Client: What surface of the target does this nanobody cover?

Consultant: A patch of helix and neighbouring strands on the N-terminal domain of a Paenibacillus resolvase, where charged side chains surround a few hydrophobic ones. All the structures and binding effects we discuss are computed predictions, not measurements.

Client: Here is the target sequence: MSESVMIYVRVGTQEQAEQKLCNQISECKQFAEDNDKRVAVVYNDVISANRLGERFENILDEMKTQGIDELIIHHWSRISRNVKSVDEIDQMFREQGKFIISIAD

And here is the starting nanobody: QVQLQESGGGLVQAGGSLRLSCAASGTIFSDSIMGWYRQAPGKEREFVATIDSGGKAYYADSVKGRFTISRDNAKNTVYLQMNSLKPEDTAVYYCAVYLSPYRGLRYWGQGTQVTVSS

In silico complex, binder last:
Amino acid sequence: MSESVMIYVRVGTQEQAEQKLCNQISECKQFAEDNDKRVAVVYNDVISANRLGERFENILDEMKTQGIDELIIHHWSRISRNVKSVDEIDQMFREQGKFIISIAD
Amino acid sequence: QVQLQESGGGLVQAGGSLRLSCAASGTIFSDSIMGWYRQAPGKEREFVATIDSGGKAYYADSVKGRFTISRDNAKNTVYLQMNSLKPEDTAVYYCAVYLSPYRGLRYWGQGTQVTVSS
């Protein structure tokens, strides 16, 4: 039975945001399909990455509610270029047995 | 591919201890994460503990202070020391490992039964 995953994607500008989000979502969905995962939810953001920790806390809460362990993202740099913020988000998930999976370098 | 073999499960009285082991066949990458999950009858599988190759460990709140995860990188083996066991710990315990630069390749063992009687 296939495990379910969630996807989060983000772009930092409104320029070509719809196309950039669509491309990221398509790549993340292809990764999920290649690994026999069913996509339950897709989250996306444009520019509004203020309070990034709060955004990911909300995603984590929903993952707990749905019994989902894995969140697929495109690349950590699409989330934040601040290494400390990335580490804090990763740790927040790991503390609950959840994993953020980046499909790109 | 990776195969995982759990051992160490059994029947134990409440307050007792058990040590689970899980050996992974094959090469474990430097960014691998190994761990334990459990599933009681009629319930969703739940997180118990994970440990990365550098020894950083995380625990579910329900087992903190009672369970200790460790790993032997040379033997590709992860251990779960379970102390002060409670009937609520009764479950099938599954070993899991993430092998990947991509972390999307999680492999599961067959599971080992732990039964804690009151």
């Amino acid at each position: 039975m296939s495990e379910s995953v969630m996807i989060y994607v983000r772009v930092g500008t409104q320029e070509q945001a719809e196309q950039k989000l669509c491309n990221q979502i398509s790549e993340c969905k292809q990764f999920a399909e290649d690994n026999d995962k069913r996509v339950a939810v897709v989250y996306n953001d444009v520019i509004s990455a203020n309070r990034l920790g709060e955004r990911f806390e909300n995603i984590l809460d929903e993952m707990k509610t749905q019994g989902i362990d894995e969140l697929i993202i495109h690349h950590w740099s699409r989330i934040s270029r601040n290494v400390k913020s990335v580490d804090e988000i990763d740790q927040m998930f790991r503390e609950q047995g959840k994993f953020i999976i980046s499909i790109a370098d | 591919q990776v195969q995982l073999q759990e051992s160490g499960g059994g029947l134990v009285q409440a307050g007792g201890s058990l040590r689970l082991s899980c050996a992974a066949s094959g090469t474990i990458f430097s960014d691998s994460i190994m761990g334990w999950y459990r599933q009681a009858p009629g319930k969703e599988r739940e997180f118990v503990a994970t440990i990365d190759s550098g020894g950083k460990a995380y625990y579910a709140d329900s087992v903190k202070g009672r369970f200790t995860i460790s790993r032997d990188n040379a033997k590709n083996t992860v251990y779960l020391q379970m102390n002060s066991l409670k009937p609520e710990d009764t479950a099938v315990y599954y070993c899991a490992v993430y092998l990947s630069p991509y972390r999307g390749l999680r492999y599961w063992g067959q599971g080992t039964q732990v039964t804690v009687s009151s």

Numbering runs sequentially along each chain, with no antibody scheme, and every mutation is in the binder. Would K56→R in CDR2, with G104→D and L105→K in CDR3, make the complex more or less stable?

Consultant: More stable, as modelled. R56 grazes target Q91, where lysine had no steady contact. D104 packs against target F31 and makes a backbone hydrogen bond to target K37, both of which glycine only brushed. Position 105 swaps a faint contact with target N35 for one with K37, and binder R45 loses its salt bridge to target E3. The new anchoring at 104 may help, but the three mutations share the credit. This variant becomes the parent sequence.

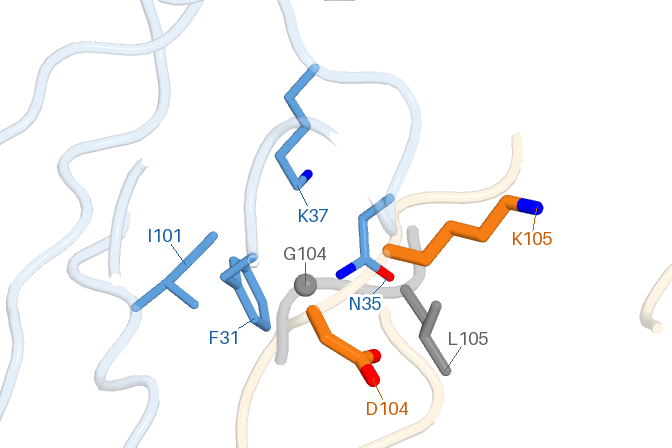
G104→D and L105→K near target F31, N35, K37 and I101, with old side chains gray, new ones orange and target residues blue. Dashes in these pictures mark polar contacts in a single prediction; the text goes by what most predictions agree on, which may be fewer bonds.

Client: What is the expected binding outcome of Y98→K in CDR3?

Consultant: Probably greatly diminished binding. Y98 hydrogen-bonds to target E70 and rests against E70 and F99, while the lysine variant has no reliable pose. Lysine could in principle pair with the glutamate, but it lacks the flat ring this spot seems to need.

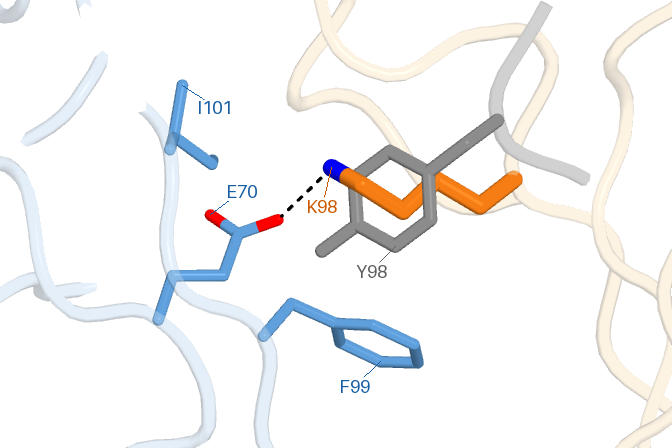
Y98→K beside target E70, F99 and I101.

Client: Judge R103→P with K105→R, both in CDR3: does binding drop?

Consultant: Yes, it is predicted to drop sharply, and the binder cannot be placed with confidence. R103 lies against target F99 and hydrogen-bonds to the backbone of target I100, despite the like charge of target R94 nearby. K105 only grazes target K37. Proline cannot donate a hydrogen bond, making it the likelier culprit, though the two changed together.

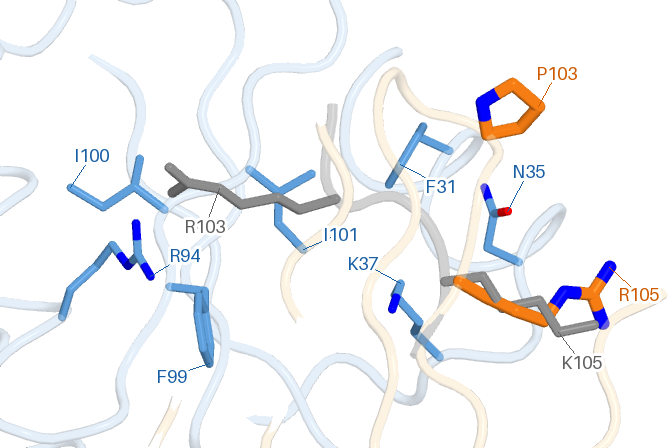
R103→P and K105→R laid onto the parent's pose, near target K37, R94, F99 and I100.

Client: What's the predicted effect of Y58→R in CDR2 with R103→S?

Consultant: Negative, and strongly so, with no dependable pose. Y58 lies against target R94 and E95, so arginine there would bring another positive charge near R94. Serine is probably too short to replace the contacts of R103. Either could be responsible.

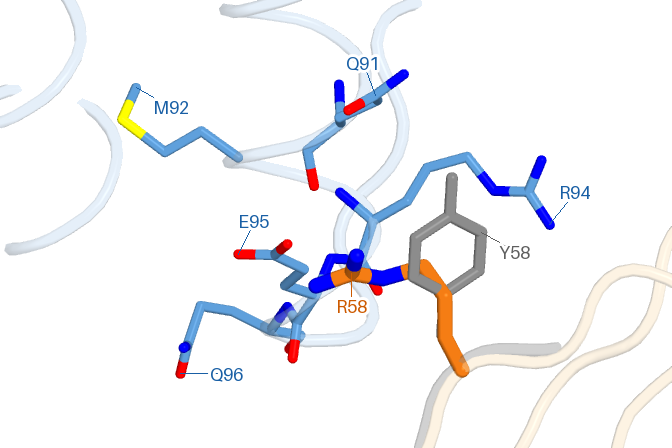
Y58→R laid onto the parent's pose, near target Q91, R94 and E95.

Client: Do R56→Y, Y98→I and Y102→L together weaken or strengthen the association?

Consultant: They weaken it greatly in the prediction, leaving the binding mode unresolved. R56 only skims target Q91, and Y102 in CDR3 skims target I101 and S102. I suspect position 98 most, since isoleucine has neither the ring that meets target F99 nor a hydroxyl for target E70.

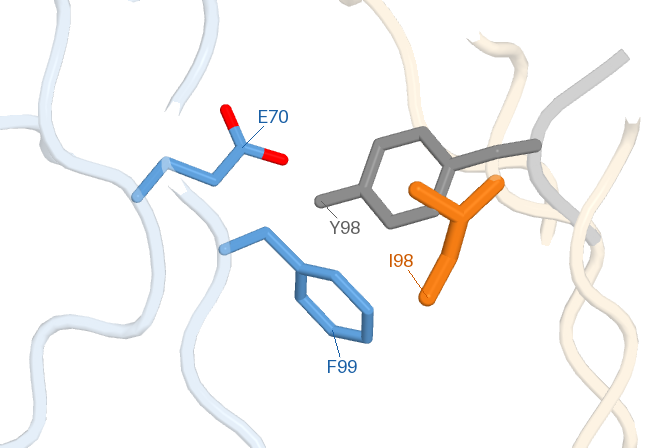
Y98→I laid onto the parent's pose, beside target E70 and F99.

Client: With D52→E in CDR2, plus R103→S and R106→L in CDR3, would the binder hold on more firmly?

Consultant: No, far less firmly, the prediction says, and no convincing pose emerges. D52 just touches target R94, while R106 forms salt bridges with target E3 and D69. Leucine cannot pair with those acids, and the contacts of R103 are at stake too, so the blame cannot be divided.

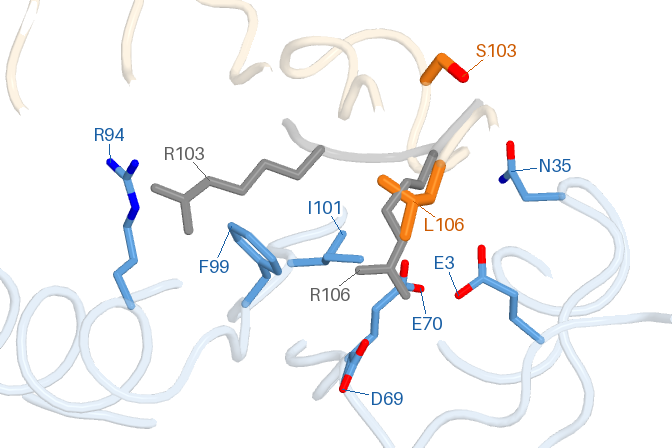
R106→L and R103→S laid onto the parent's pose, near target E3, D69, R94 and F99.

Client: Would Y59→D in CDR2 with S100→E in CDR3 leave the complex more or less stable?

Consultant: More stable, by prediction. Y59 only brushed target E95, and neither D59 nor either residue at 100 has a steady target contact. Their contacts therefore don't explain the gain, though an effect on loop shape or overall charge is conceivable. Both mutations join the parent sequence.

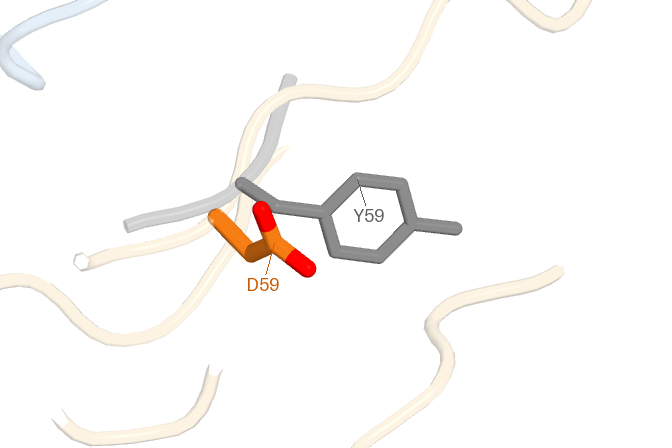
Y59→D, with no target residue close enough to be drawn.

Client: What binding outcome should I expect from I33→E in CDR1?

Consultant: Probably diminished binding. Isoleucine packs against target R94 and F99, and glutamate trades that for a salt bridge with R94. Binder R56 gains a hydrogen bond to target Q91, but the parent's salt bridges from D52 to target R94 and from R103 to target D90 disappear, as does the packing of Y102 on target D105. The new charge seems to compete with D52 while giving up a useful hydrophobic contact.

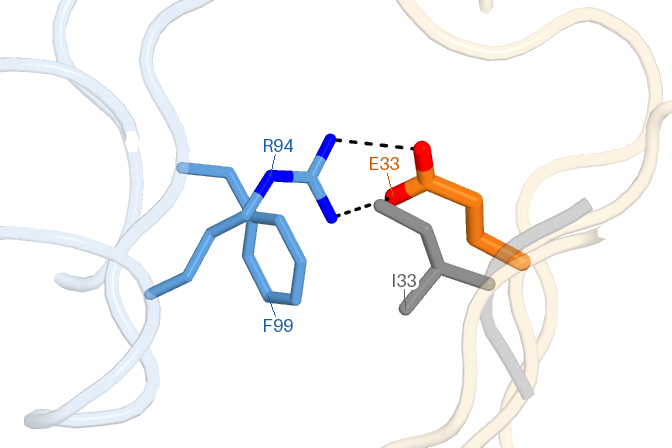
I33→E beside target R94 and F99.

Client: Judge Y102→H: does binding drop?

Consultant: No, predicted binding climbs. Tyrosine packs against target D105, whereas histidine only lightly touches target I101, S102 and D105. The smaller ring may let the loop settle better, but the contacts offer no clear reason. H102 is carried into the parent sequence.

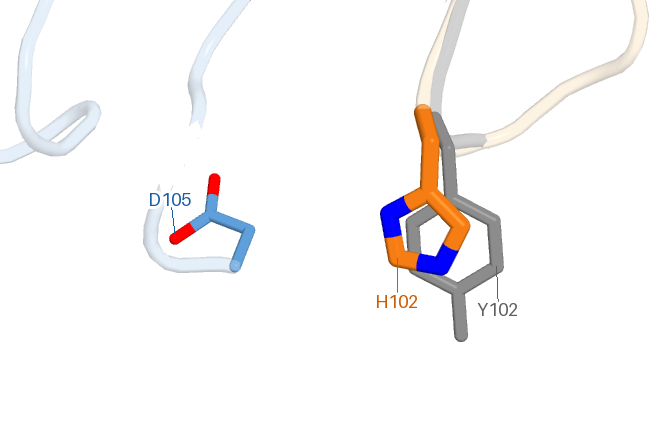
Y102→H near target D105.

Client: What's the effect of D52→S, R56→Y and D104→E?

Consultant: Negative, heavily so in the prediction, with no trustworthy pose. In the present parent, D52 pairs with target R94 and R56 with target D87, and neither replacement has the charge to do that. Glutamate also lengthens the side chain that sits against target F31, though its share of the loss is unknown.

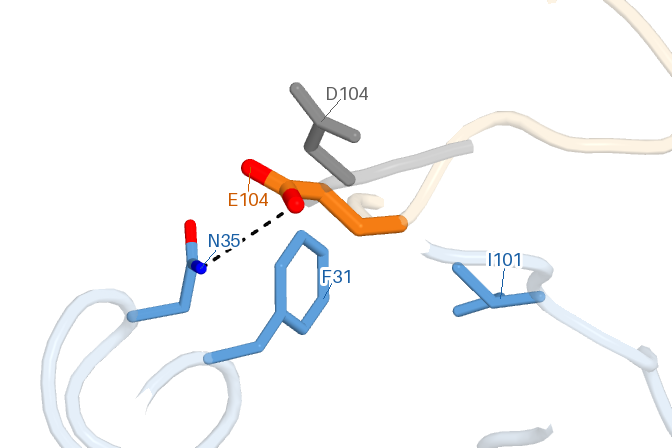
D104→E near target F31, N35 and I101.

Client: Does D52→G with R56→K weaken or strengthen the association?

Consultant: It weakens the modelled association greatly. Both salt bridges go: G52 hardly reaches target R94, and K56 merely brushes target Q91 instead of pairing with D87. Lysine keeps the positive charge, so arginine's reach and forked tip may matter, but the loss of D52 could also account for the result.

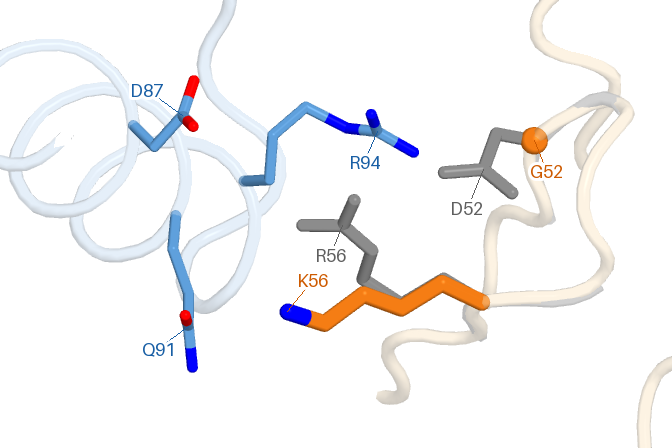
R56→K and D52→G near target D87, Q91 and R94.

Client: Would the binder grip more firmly with Y58→Q and R106→K?

Consultant: No, it is expected to grip much less firmly. Q58 still packs against target R94 and E95 and adds hydrogen bonds to Q91 and R94. K106, however, loses the salt bridges to target E3 and D69 and only grazes E70. Binder D104 and W108 lose their hydrogen bonds to target K37 and E3. Binder R103 gains packing on target W76, and R56 on target Q91, though R56 also nears the like charge of R94. The new contacts apparently cannot offset the loosening around CDR3.

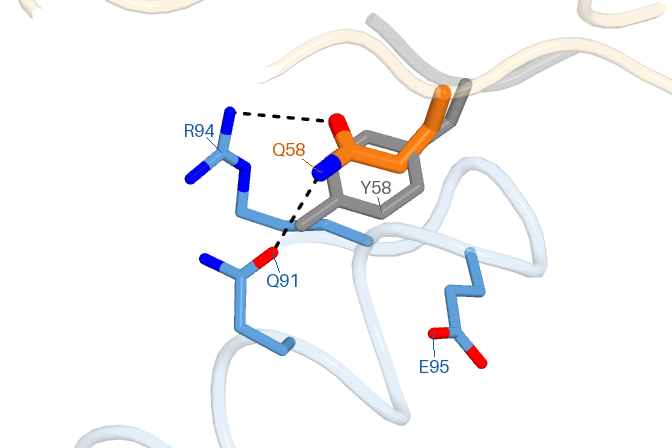
Y58→Q beside target Q91, R94 and E95.

Client: If D104→G restored the original glycine, would the complex be more or less stable?

Consultant: Much less stable, as computed. The backbone hydrogen bond to target K37 survives, but the packing against target F31 goes. Binder H102 gains contact with target W76, while I33 comes off target R94 and R103 loses its salt bridge to target D90. This lone mutation shows that aspartate matters in this parent, perhaps by holding the loop in a shape that glycine leaves too flexible.

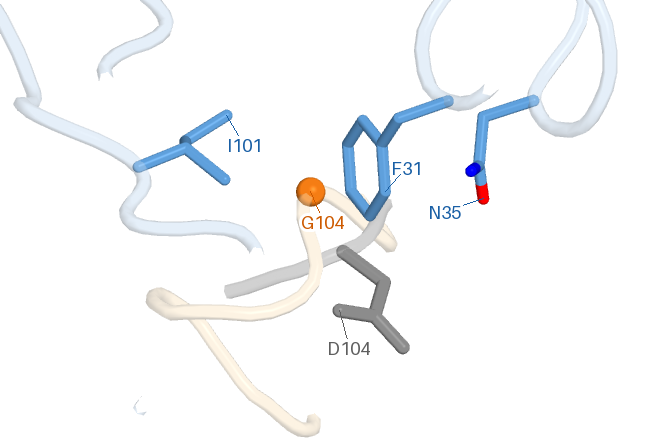
D104→G near target F31, N35 and I101.

Client: And the expected outcome of D104→M?

Consultant: Probably diminished binding, though less severely than with glycine. Methionine keeps the backbone hydrogen bond and packs more widely, against target F31, N35, K37 and I101. Binder H102 gains a hydrogen bond to the backbone of target S102, but R106 stops packing on target D69 and W108 loses its bond to target E3. A compact acidic side chain may seat the loop better than a long hydrophobic one.

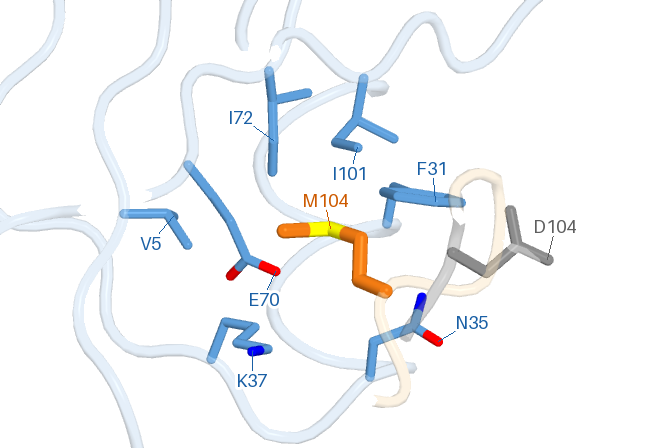
D104→M among target F31, N35, K37 and I101.

Client: Judge R56→I with R103→S: does binding drop?

Consultant: Yes, the predicted drop is steep, and the pose becomes uncertain. The parent's R56 pairs with target D87, and its R103 pairs with target D90 and bonds to the backbone of target I100. Two uncharged replacements probably leave those helix acids without partners.

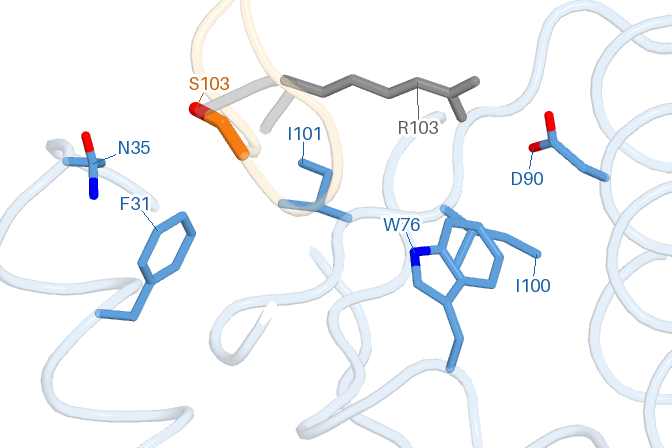
R103→S laid onto the parent's pose, near target W76, D90 and I100.

Client: What does R103→P do alone?

Consultant: Harm, and a great deal of it by prediction. Proline packs against target F31 and I101, but gives up the salt bridge to target D90 and the hydrogen bond to I100. Binder D52 also loses its pairing with target R94. Arginine's polar contacts seem well worth its closeness to the positive R94, though proline may distort the loop as well.

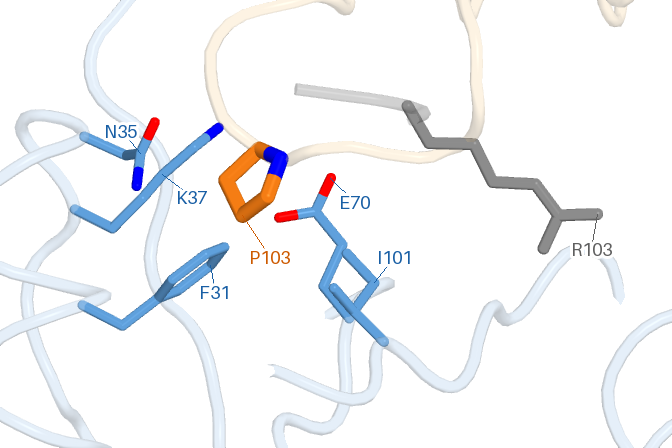
R103→P near target F31, K37 and I101, with the parent laid onto the variant's pose.

Client: Do D52→I, R56→K and Y58→N weaken or strengthen the association?

Consultant: They are predicted to weaken it severely, and no credible pose is found. These CDR2 positions hold the target's helix: D52 pairs with R94, R56 with D87, and Y58 rests on R94 and E95. Removing the acid and the ring while shortening the base plausibly undoes that hold, with no single mutation isolated.

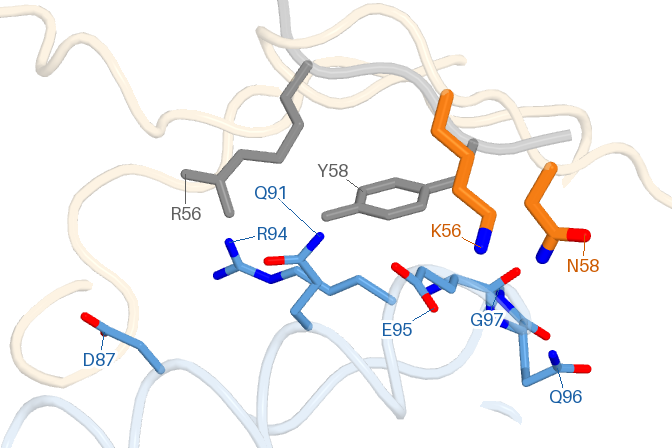
Y58→N and R56→K near target D87, Q91, R94 and E95.

Client: Would the binder hold on more firmly with Y98→H and D104→G?

Consultant: No, far less firmly in the model. H98 still meets target F99 but loses E70, and G104 keeps its backbone bond to target K37 but leaves F31. Binder P101 gains contact with target F99, and H102 with target W76 and D90, yet the salt bridges of binder D52 and R103 are lost. D104→G is very damaging alone, so histidine's own cost is unclear.

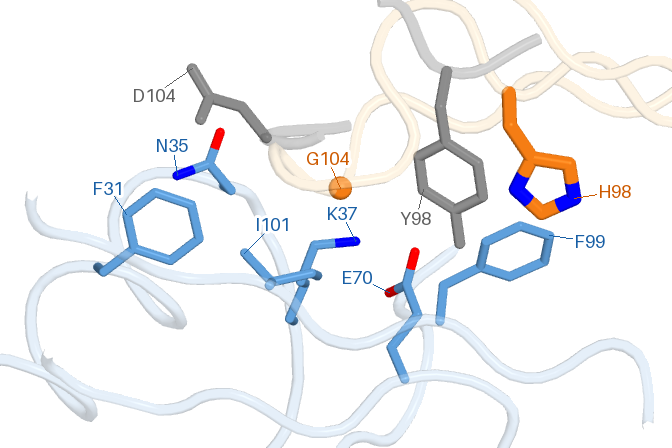
D104→G and Y98→H near target F31, K37, E70 and F99.

Client: Which design comes out best overall?

Consultant: The one carrying K56→R, Y59→D, S100→E, Y102→H, G104→D and L105→K. Its predicted binding is far better than that of the starting nanobody, and its interface is modelled with confidence.

Its sequence is: QVQLQESGGGLVQAGGSLRLSCAASGTIFSDSIMGWYRQAPGKEREFVATIDSGGRAYDADSVKGRFTISRDNAKNTVYLQMNSLKPEDTAVYYCAVYLEPHRDKRYWGQGTQVTVSS

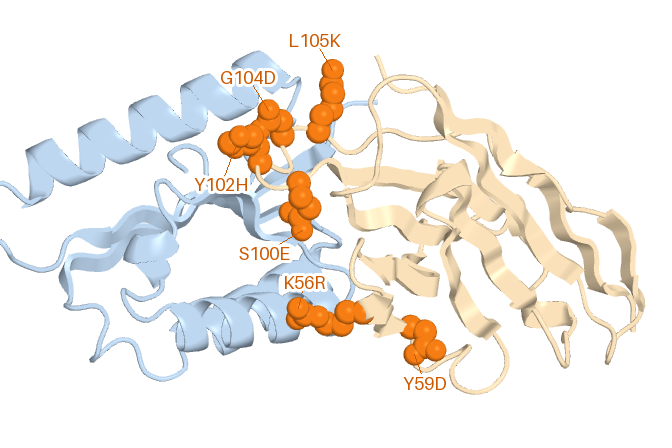
The whole final complex, with the target pale blue, the binder pale orange and the side chains that differ from the start as orange spheres.

Client: So what does this target want from a binder?

Consultant: The predictions favor matched charges around a hydrophobic centre. At that centre, they favor isoleucine at binder position 33 against target R94 and F99, and tyrosine at 98, whose ring meets F99 while it hydrogen-bonds to E70. In CDR3, they favor arginine at 103 for target D90 and the I100 backbone, a compact aspartate at 104 against target F31, and histidine over tyrosine at 102.

The modelled interface also rests on binder D52 pairing with target R94, R56 with D87, and R106 with E3 and D69, and on Y58 lying against the helix, although those positions only change in combinations. Binder F47 packs against target Q96 and G97, while T50 and W108 hydrogen-bond to target R94 and E3.

The predictions argue against charged replacements at 33 or 98, proline at 103, glycine or methionine at 104, and combinations that strip out the arginines. A new contact is a poor bargain here when it costs the established ones.